# Designing a minibinder against a DUF1508 protein

The target is a DUF1508 domain-containing protein from Clostridia, and the sequence here may cover only one domain of it.

Target sequence: MELKGRFECYKTANGYFNYRLKASNNETIAVSGSTGYSTASNCKAGIEAMKKWVNSPVEDQTLRKATTLGFPKFELYQDKEGKFRYRLFASNGELIVRCESGYATKDACKKGIASLAKWAENADVVKADK

The binder is a 76-residue minibinder with two helices.

Starting sequence: QSPIQRFLNRLIQRLHRLYIDAEDDAADYRRKAGSSRSSAAYRYYRRLERRARRRARFFRRLRQRVSRLLDAVDAA

Folding the sequences together gives this model.
Amino acid sequence: MELKGRFECYKTANGYFNYRLKASNNETIAVSGSTGYSTASNCKAGIEAMKKWVNSPVEDQTLRKATTLGFPKFELYQDKEGKFRYRLFASNGELIVRCESGYATKDACKKGIASLAKWAENADVVKADK
Amino acid sequence: QSPIQRFLNRLIQRLHRLYIDAEDDAADYRRKAGSSRSSAAYRYYRRLERRARRRARFFRRLRQRVSRLLDAVDAA
């Protein structure tokens, strides 16, 4: 089975466009940043930014003395429930991607980051109703 | 590192945290608007979301300006 995902660009009830990256098994593995996009065209540009920066270095903020990286970067952190999460910042420092849900272990979170590039590399962009 | 460089770096990190907090607030308000049971509650949370998004843009832009200032100080 080849690793080919798809980007779904959709309009939310609030009038903003967002995208999600789906794996071949239809699981949502990543979502656009929290701000949303005002137009479908901007959402597609957001997808292109995600593809451009998907191989950025990872700043592991769970380490006692984490080194601060510049942009672009992934930040790997723990949420209030103790789950591991990542977020991706573009070169201009804009938050462009979040993981869909928290991971139980740091290793799983790192694998999630690594899998983004595989799923996004040749993924088509399709419209979705919601 | 000079004292001014250390100060600018600390300011950049503080602005980064403020940016993330504003983005998180906006996402939370969006979720609350989406689960609202009345148009009044919906409009209220949409208003809060828009305000949080404005704060996020402000902190991001300010962080960018301070970063450029640090670059200029480093080049001198």

The site on the target spans β-strands and nearby loops. It includes hydrophobic Phe71, Phe89 and Leu95, basic Arg87 and Arg98, a charged loop around Lys80, and a loop carrying Glu94. At the start, the binder's first helix lays His16, Tyr19 and Ile20 around target Phe89, while its second helix reaches target Asn92, Gly93 and Glu94.

All structures and binding outcomes here are predictions, and nothing is measured. Each step changes the parent sequence, meaning the best design so far, and is compared with it.

## Step 1: H16F, D28Y

Both changes lie in the first helix. Binder His16 rests against target Phe71 and Phe89 and hydrogen-bonds to Glu75, while binder Asp28 has no lasting contact.

The pair is predicted to diminish binding sharply, and the binder can no longer be placed reliably. Phenylalanine cannot make histidine's hydrogen bond, which is a plausible cause, though the two changes are not separated.

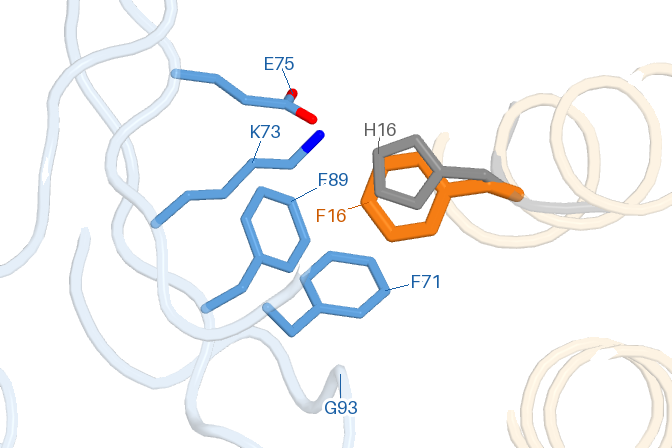
H16F, overlaid on the parent's pose, with the old side chain in gray, the new one in orange, and target residues including Phe71, Glu75 and Phe89 in blue. Each close-up shows one of several predicted models, with close polar atoms joined by dashes; some don't hold up in repeat predictions, and the text doesn't count them.

## Step 2: E23D, A27E

In the first helix, binder Glu23 hydrogen-bonds to target Ser34 and touches Leu95. Binder Ala27 also lies against target Ser34.

This variant is expected to be a much stronger binder and becomes the parent sequence. The pose shifts, and both new acids form salt bridges with target Arg98. Binder Asp24 and Asp25 pair with target Arg87 and Lys80 respectively, while binder Tyr19 loses its hold on target Phe89 and Leu95. An acidic stretch of helix now faces basic residues, which probably outweighs the lost packing.

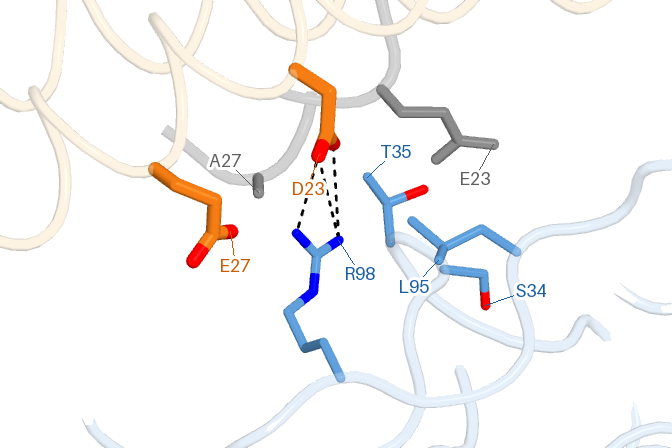
E23D and A27E with target Ser34, Thr35, Leu95 and Arg98.

## Step 3: Y19W, E27V, S38G, D74S

Binder Tyr19 only grazes target Phe89 and Leu95, and binder Glu27 pairs with target Arg98. Neither Ser38 in the binder's loop nor Asp74 in its second helix holds a contact.

Together the changes are predicted to diminish binding. The tryptophan reaches target Phe89, Glu94 and Leu95, but the valine finds no partner, and binder Asp23 also lets go of target Arg98. Losing both salt bridges likely costs more than the larger ring adds.

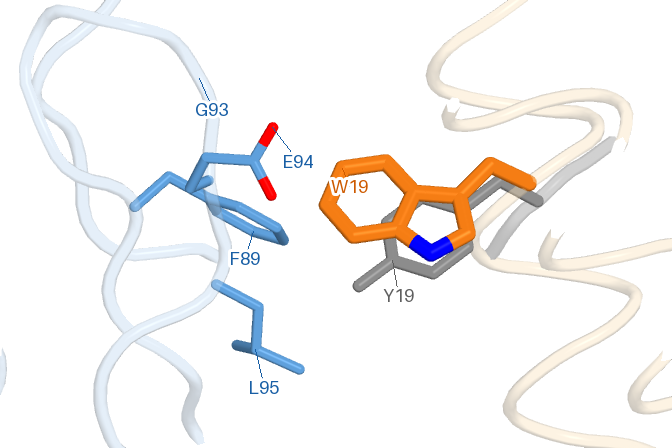
Y19W with target Phe89, Gly93, Glu94 and Leu95.

## Step 4: R53W

Binder Arg53, in the second helix, has no persistent target contact in the parent sequence.

A much weaker binder is expected. The tryptophan settles against target Ser34, while binder Glu27 loses its packing with target Arg98 and binder Arg31 loses a salt bridge to target Asp79. The bulky ring may nudge the first helix away from its charged partners.

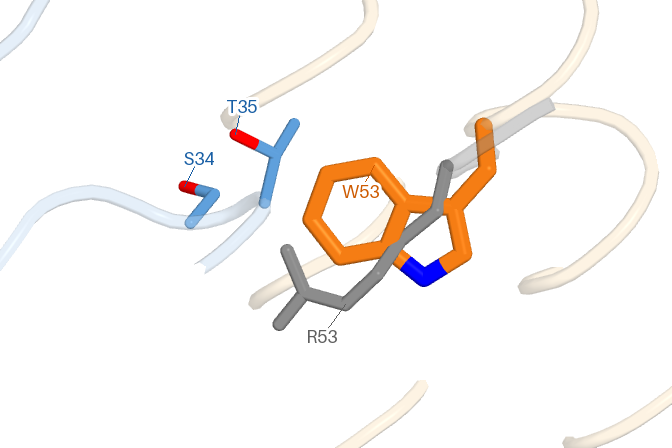
R53W beside target Ser34 and Thr35.

## Step 5: D23E

Binder Asp23 forms a salt bridge with target Arg98. The change restores the original glutamate, keeping the charge and adding one methylene group.

It is predicted to diminish binding greatly. The glutamate hydrogen-bonds to target Ser34 instead of pairing with Arg98, and binder Glu27 no longer packs against that arginine. Length appears to matter here, with the shorter acid better placed for the salt bridge.

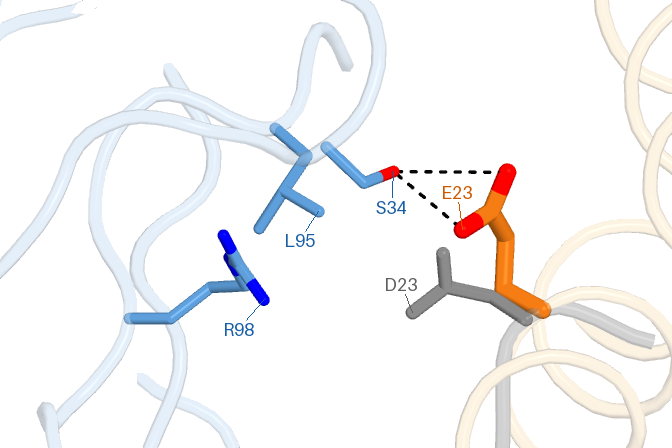
D23E with target Ser34, Leu95 and Arg98.

## Step 6: S35R

Binder Ser35 sits at the end of the first helix, with no regular partner on the target.

The change is predicted to boost binding and is carried forward. The arginine forms a salt bridge with target Glu81. Its long, positive side chain probably extends the interface to an acid that serine cannot reach.

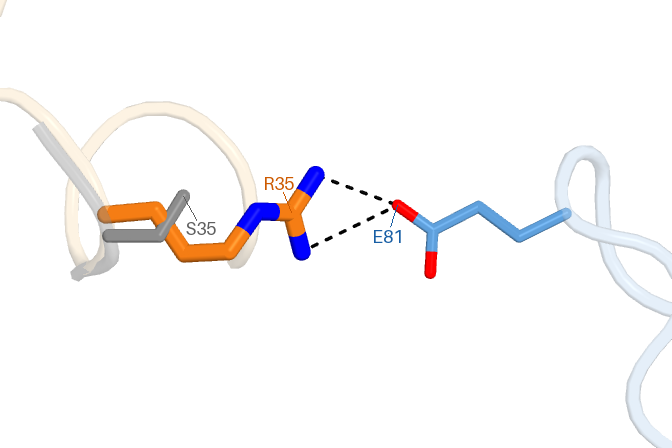
S35R and target Glu81.

## Step 7: H16V, I20W, D23E, D28A

Binder His16 contacts target Phe71, Glu75 and Phe89, and binder Ile20 lies against target Arg87 and Phe89. Binder Asp23 pairs with target Arg98, while binder Asp28 touches target Lys80 close to the like-charged Glu81.

The result is expected to be a far weaker binder, with no dependable pose from which to read contacts. D23E is already unfavorable alone, and losing the histidine's hydrogen bond or crowding position 20 may add to the cost.

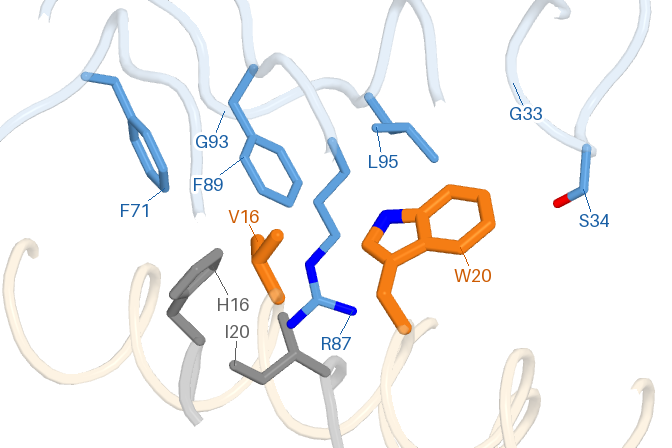
I20W and H16V with target residues including Phe71, Arg87, Phe89 and Leu95.

## Step 8: R17H, I20Q, D28K, R35N

In the first helix, binder Arg17 brushes target Gln61, and binder Ile20 meets target Arg87 and Phe89. Binder Asp28 touches target Lys80, and binder Arg35 pairs with target Glu81.

These changes are predicted to diminish binding severely, and the binder's placement becomes uncertain. Possible reasons include the loss of the arginine's salt bridge, a long polar side chain beside target Phe89, and a new positive charge near target Lys80.

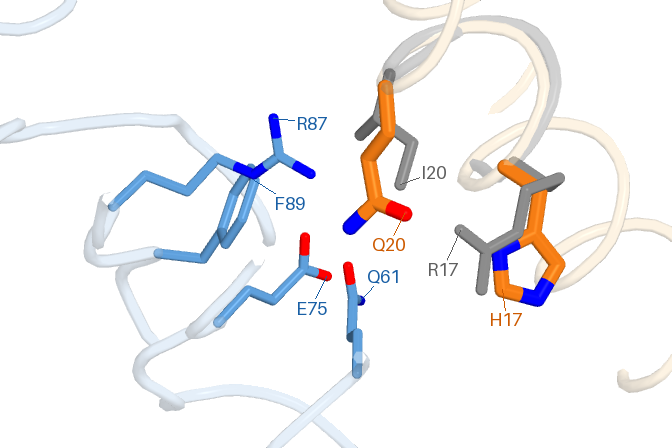
I20Q and R17H, overlaid on the parent's pose, with target Gln61, Glu75, Arg87 and Phe89.

## Step 9: Y19F, I20T, D28Y, S36A

Binder Tyr19 skims target Phe89 and Leu95, and binder Ile20 contacts target Arg87 and Phe89. Binder Asp28 sits against target Lys80 near Glu81, while Ser36 in the binder's loop has no stable contact.

This combination is expected to be a stronger binder and becomes the parent sequence. The phenylalanine nestles against target Phe89 and Leu95, the threonine stays in touch with target Arg87, and the tyrosine lies along target Lys80 and Glu81. Binder Asp24 gains a contact with target Tyr77, and binder Arg31 and Arg60 gain salt bridges to target Glu81 and Glu94 respectively.

Closer hydrophobic packing and relief of acid–acid repulsion may both help, although no change is isolated. D28Y also appears in step 1, which points toward H16F as the problem there, albeit in a different parent sequence.

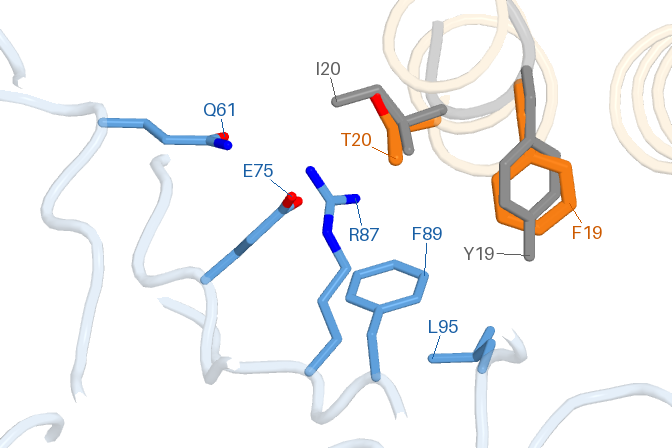
I20T and Y19F with target Gln61, Glu75, Arg87, Phe89 and Leu95.

## Step 10: D25E, R60H

Binder Asp25 forms a salt bridge with target Lys80, and binder Arg60, in the second helix, forms one with target Glu94.

Predicted binding is about the same, so the parent sequence stays. Both salt bridges go, but the glutamate still touches target Lys80 and the histidine hydrogen-bonds to target Glu94. Other contacts are both gained and lost, and the effects may roughly cancel.

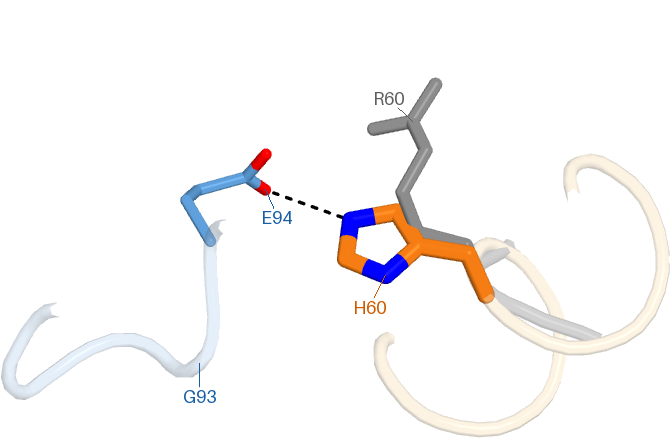
R60H beside target Gly93 and Glu94.

## Step 11: D23M, E27W, Y28E, R63K

Binder Asp23 and Glu27 both pair with target Arg98, and binder Tyr28 rests on target Lys80 and Glu81. In the second helix, binder Arg63 engages target Asn92, Gly93 and Glu94.

The set is predicted to diminish binding by a wide margin. The methionine holds no contact, and the tryptophan leans on target Leu95 and Arg98 without offering a charge. The new glutamate sits next to target Glu81, and the lysine hydrogen-bonds to the backbone of target Gly93. Lost salt bridges and renewed repulsion are the likely causes.

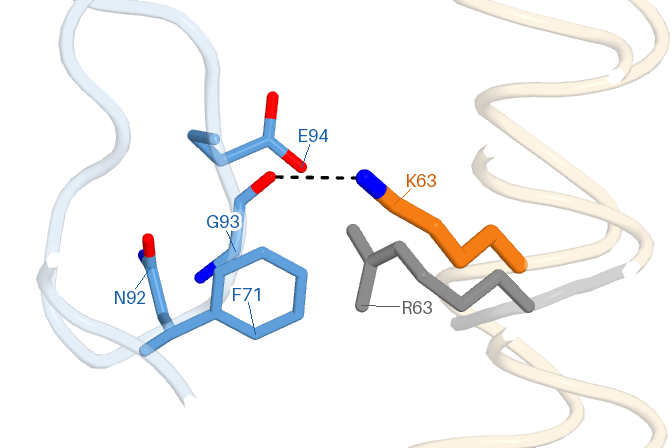
R63K with target Phe71, Asn92, Gly93 and Glu94.

## Step 12: R31W, R53E

Binder Arg31, in the first helix, bridges target Asp79 and Glu81, though it lies near target Arg85. Binder Arg53 is now close to another positive charge, target Arg98.

The variant is expected to be a much weaker binder. The tryptophan merely rests against target Glu81, and binder Tyr28 and Arg35 lose their contacts with that acid. The new glutamate only grazes target Asn14 and Ser34. Despite new polar contacts elsewhere, a looser grip on the charged loop probably hurts. Replacing binder Arg53 may contribute too, as step 4 suggests.

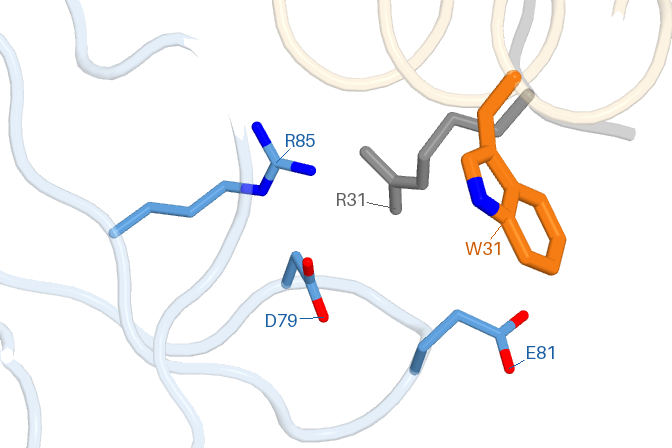
R31W with target Asp79, Glu81 and Arg85.

## Step 13: Q64R

Binder Gln64, in the second helix, hydrogen-bonds to target Glu94.

The change leaves predicted binding essentially level and is not kept. The arginine forms a salt bridge with the same acid. Binder Arg60 and Arg63 already pair with it, so another positive charge may add little.

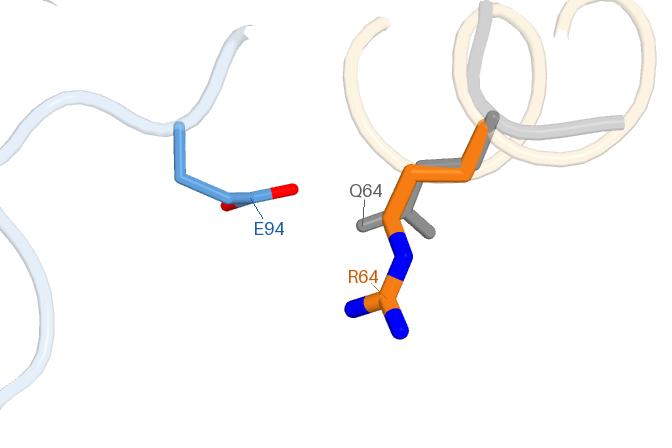
Q64R and target Glu94.

## Step 14: E27A, R31A

Binder Glu27 pairs with target Arg98, and binder Arg31 with target Asp79 and Glu81.

Trimming both to alanine is predicted to diminish binding. Binder Ala27 has no lasting contact, and Ala31 scarcely reaches target Glu81. The missing salt bridges are the simplest explanation, though their separate shares are unknown.

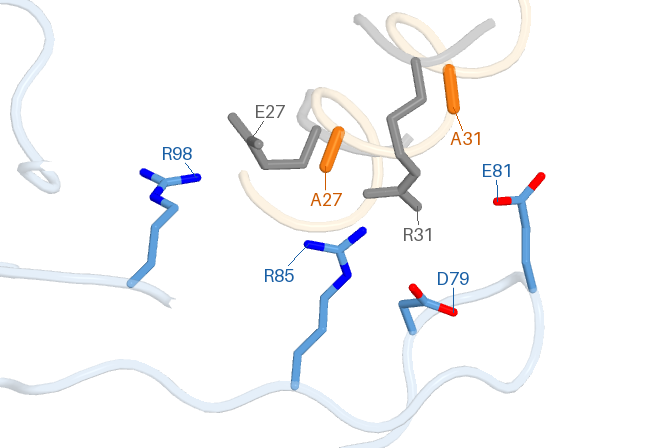
R31A and E27A with target Asp79, Glu81, Arg85 and Arg98.

## Step 15: D25G

Binder Asp25 lies against target Lys80 and forms a salt bridge with it.

A comparable binder is expected, and the parent sequence is retained. The glycine hardly meets the lysine. Binder Asp24 loses target Tyr77 and Arg87, while binder Thr20 gains target Phe89. As in step 10, the salt bridge at position 25 appears dispensable.

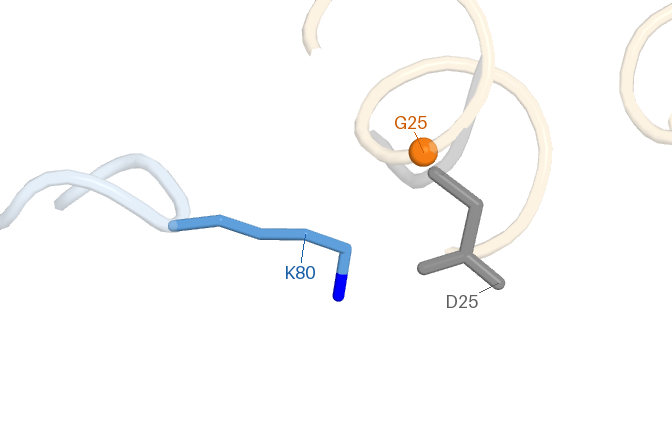
D25G beside target Lys80.

## Step 16: A36S

Ala36, in the binder's loop, has no regular target contact. The change returns it to serine.

Binding is predicted to hold steady, and the alanine stays. The serine finds no partner either, which suggests that the gain in step 9 comes from the changes in the helix.

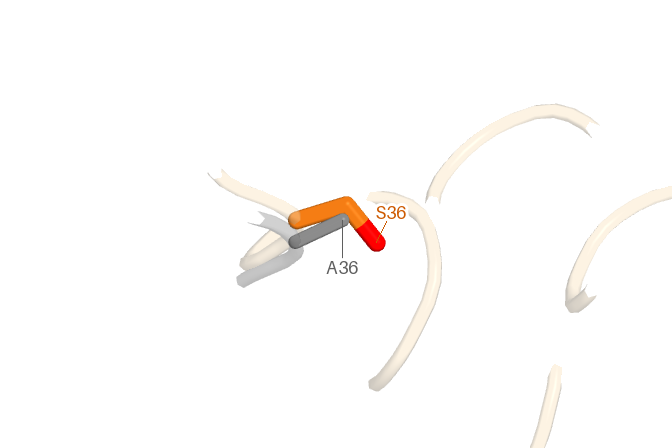
A36S, with no target residue near enough to draw.

## Step 17: A36S, R61N

Neither Ala36 in the binder's loop nor Arg61 in its second helix keeps a contact with the target.

Little difference in binding is expected, so the parent sequence stands. Neither new residue engages the target, which probably explains the tolerance. Binder Asp24 loses its contact with target Tyr77 at no evident cost.

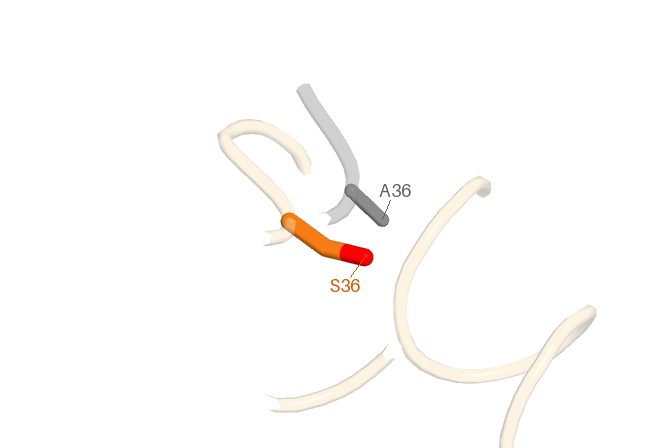
A36S in the variant that also carries R61N, with no target residue close enough to show.

## The resulting design

The best design overall comes from step 9 and is expected to be a much stronger binder than the starting sequence. It carries Y19F, I20T, E23D, A27E, D28Y, S35R and S36A, and its interface is predicted with confidence.

Final sequence: QSPIQRFLNRLIQRLHRLFTDADDDAEYYRRKAGRARSSAAYRYYRRLERRARRRARFFRRLRQRVSRLLDAVDAA

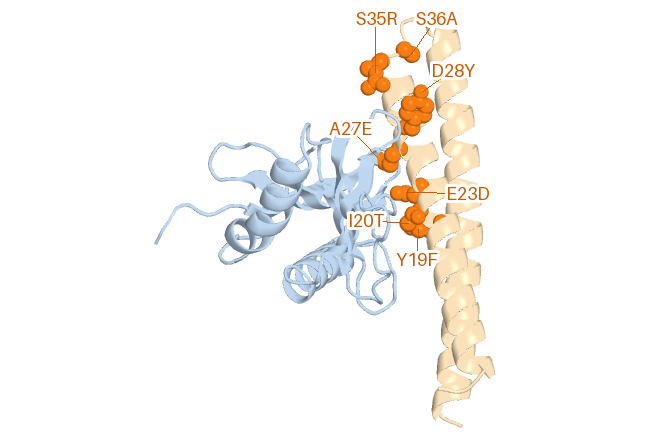
The whole final complex, with the target in pale blue, the binder in pale orange, and side chains that differ from the start as orange spheres.

## What this target wants from a binder

The predictions favor a first helix whose charges complement the site. Binder Asp23 and Glu27 meet target Arg98, with the short acid preferred at position 23. Further along, binder Arg31 and Arg35 engage the target's acidic Asp79 and Glu81.

Around target Phe89, the favored design has binder His16, which combines ring packing with a hydrogen bond to target Glu75, and hydrophobic Phe19. It also places compact binder Thr20 against target Arg87 and uncharged binder Tyr28 along target Lys80 and Glu81. Support for these four comes only from combined changes.

The second helix offers basic and polar side chains to target Glu94, with some latitude at binder positions 60 and 64. Binder positions 25, 36 and 61 also tolerate the substitutions tried.

The predictions argue against lengthening binder Asp23 or putting tryptophan at position 53. Every variant that removes the charge at binder position 23, 27, 31 or 35, or replaces His16, is also expected to be a weaker binder.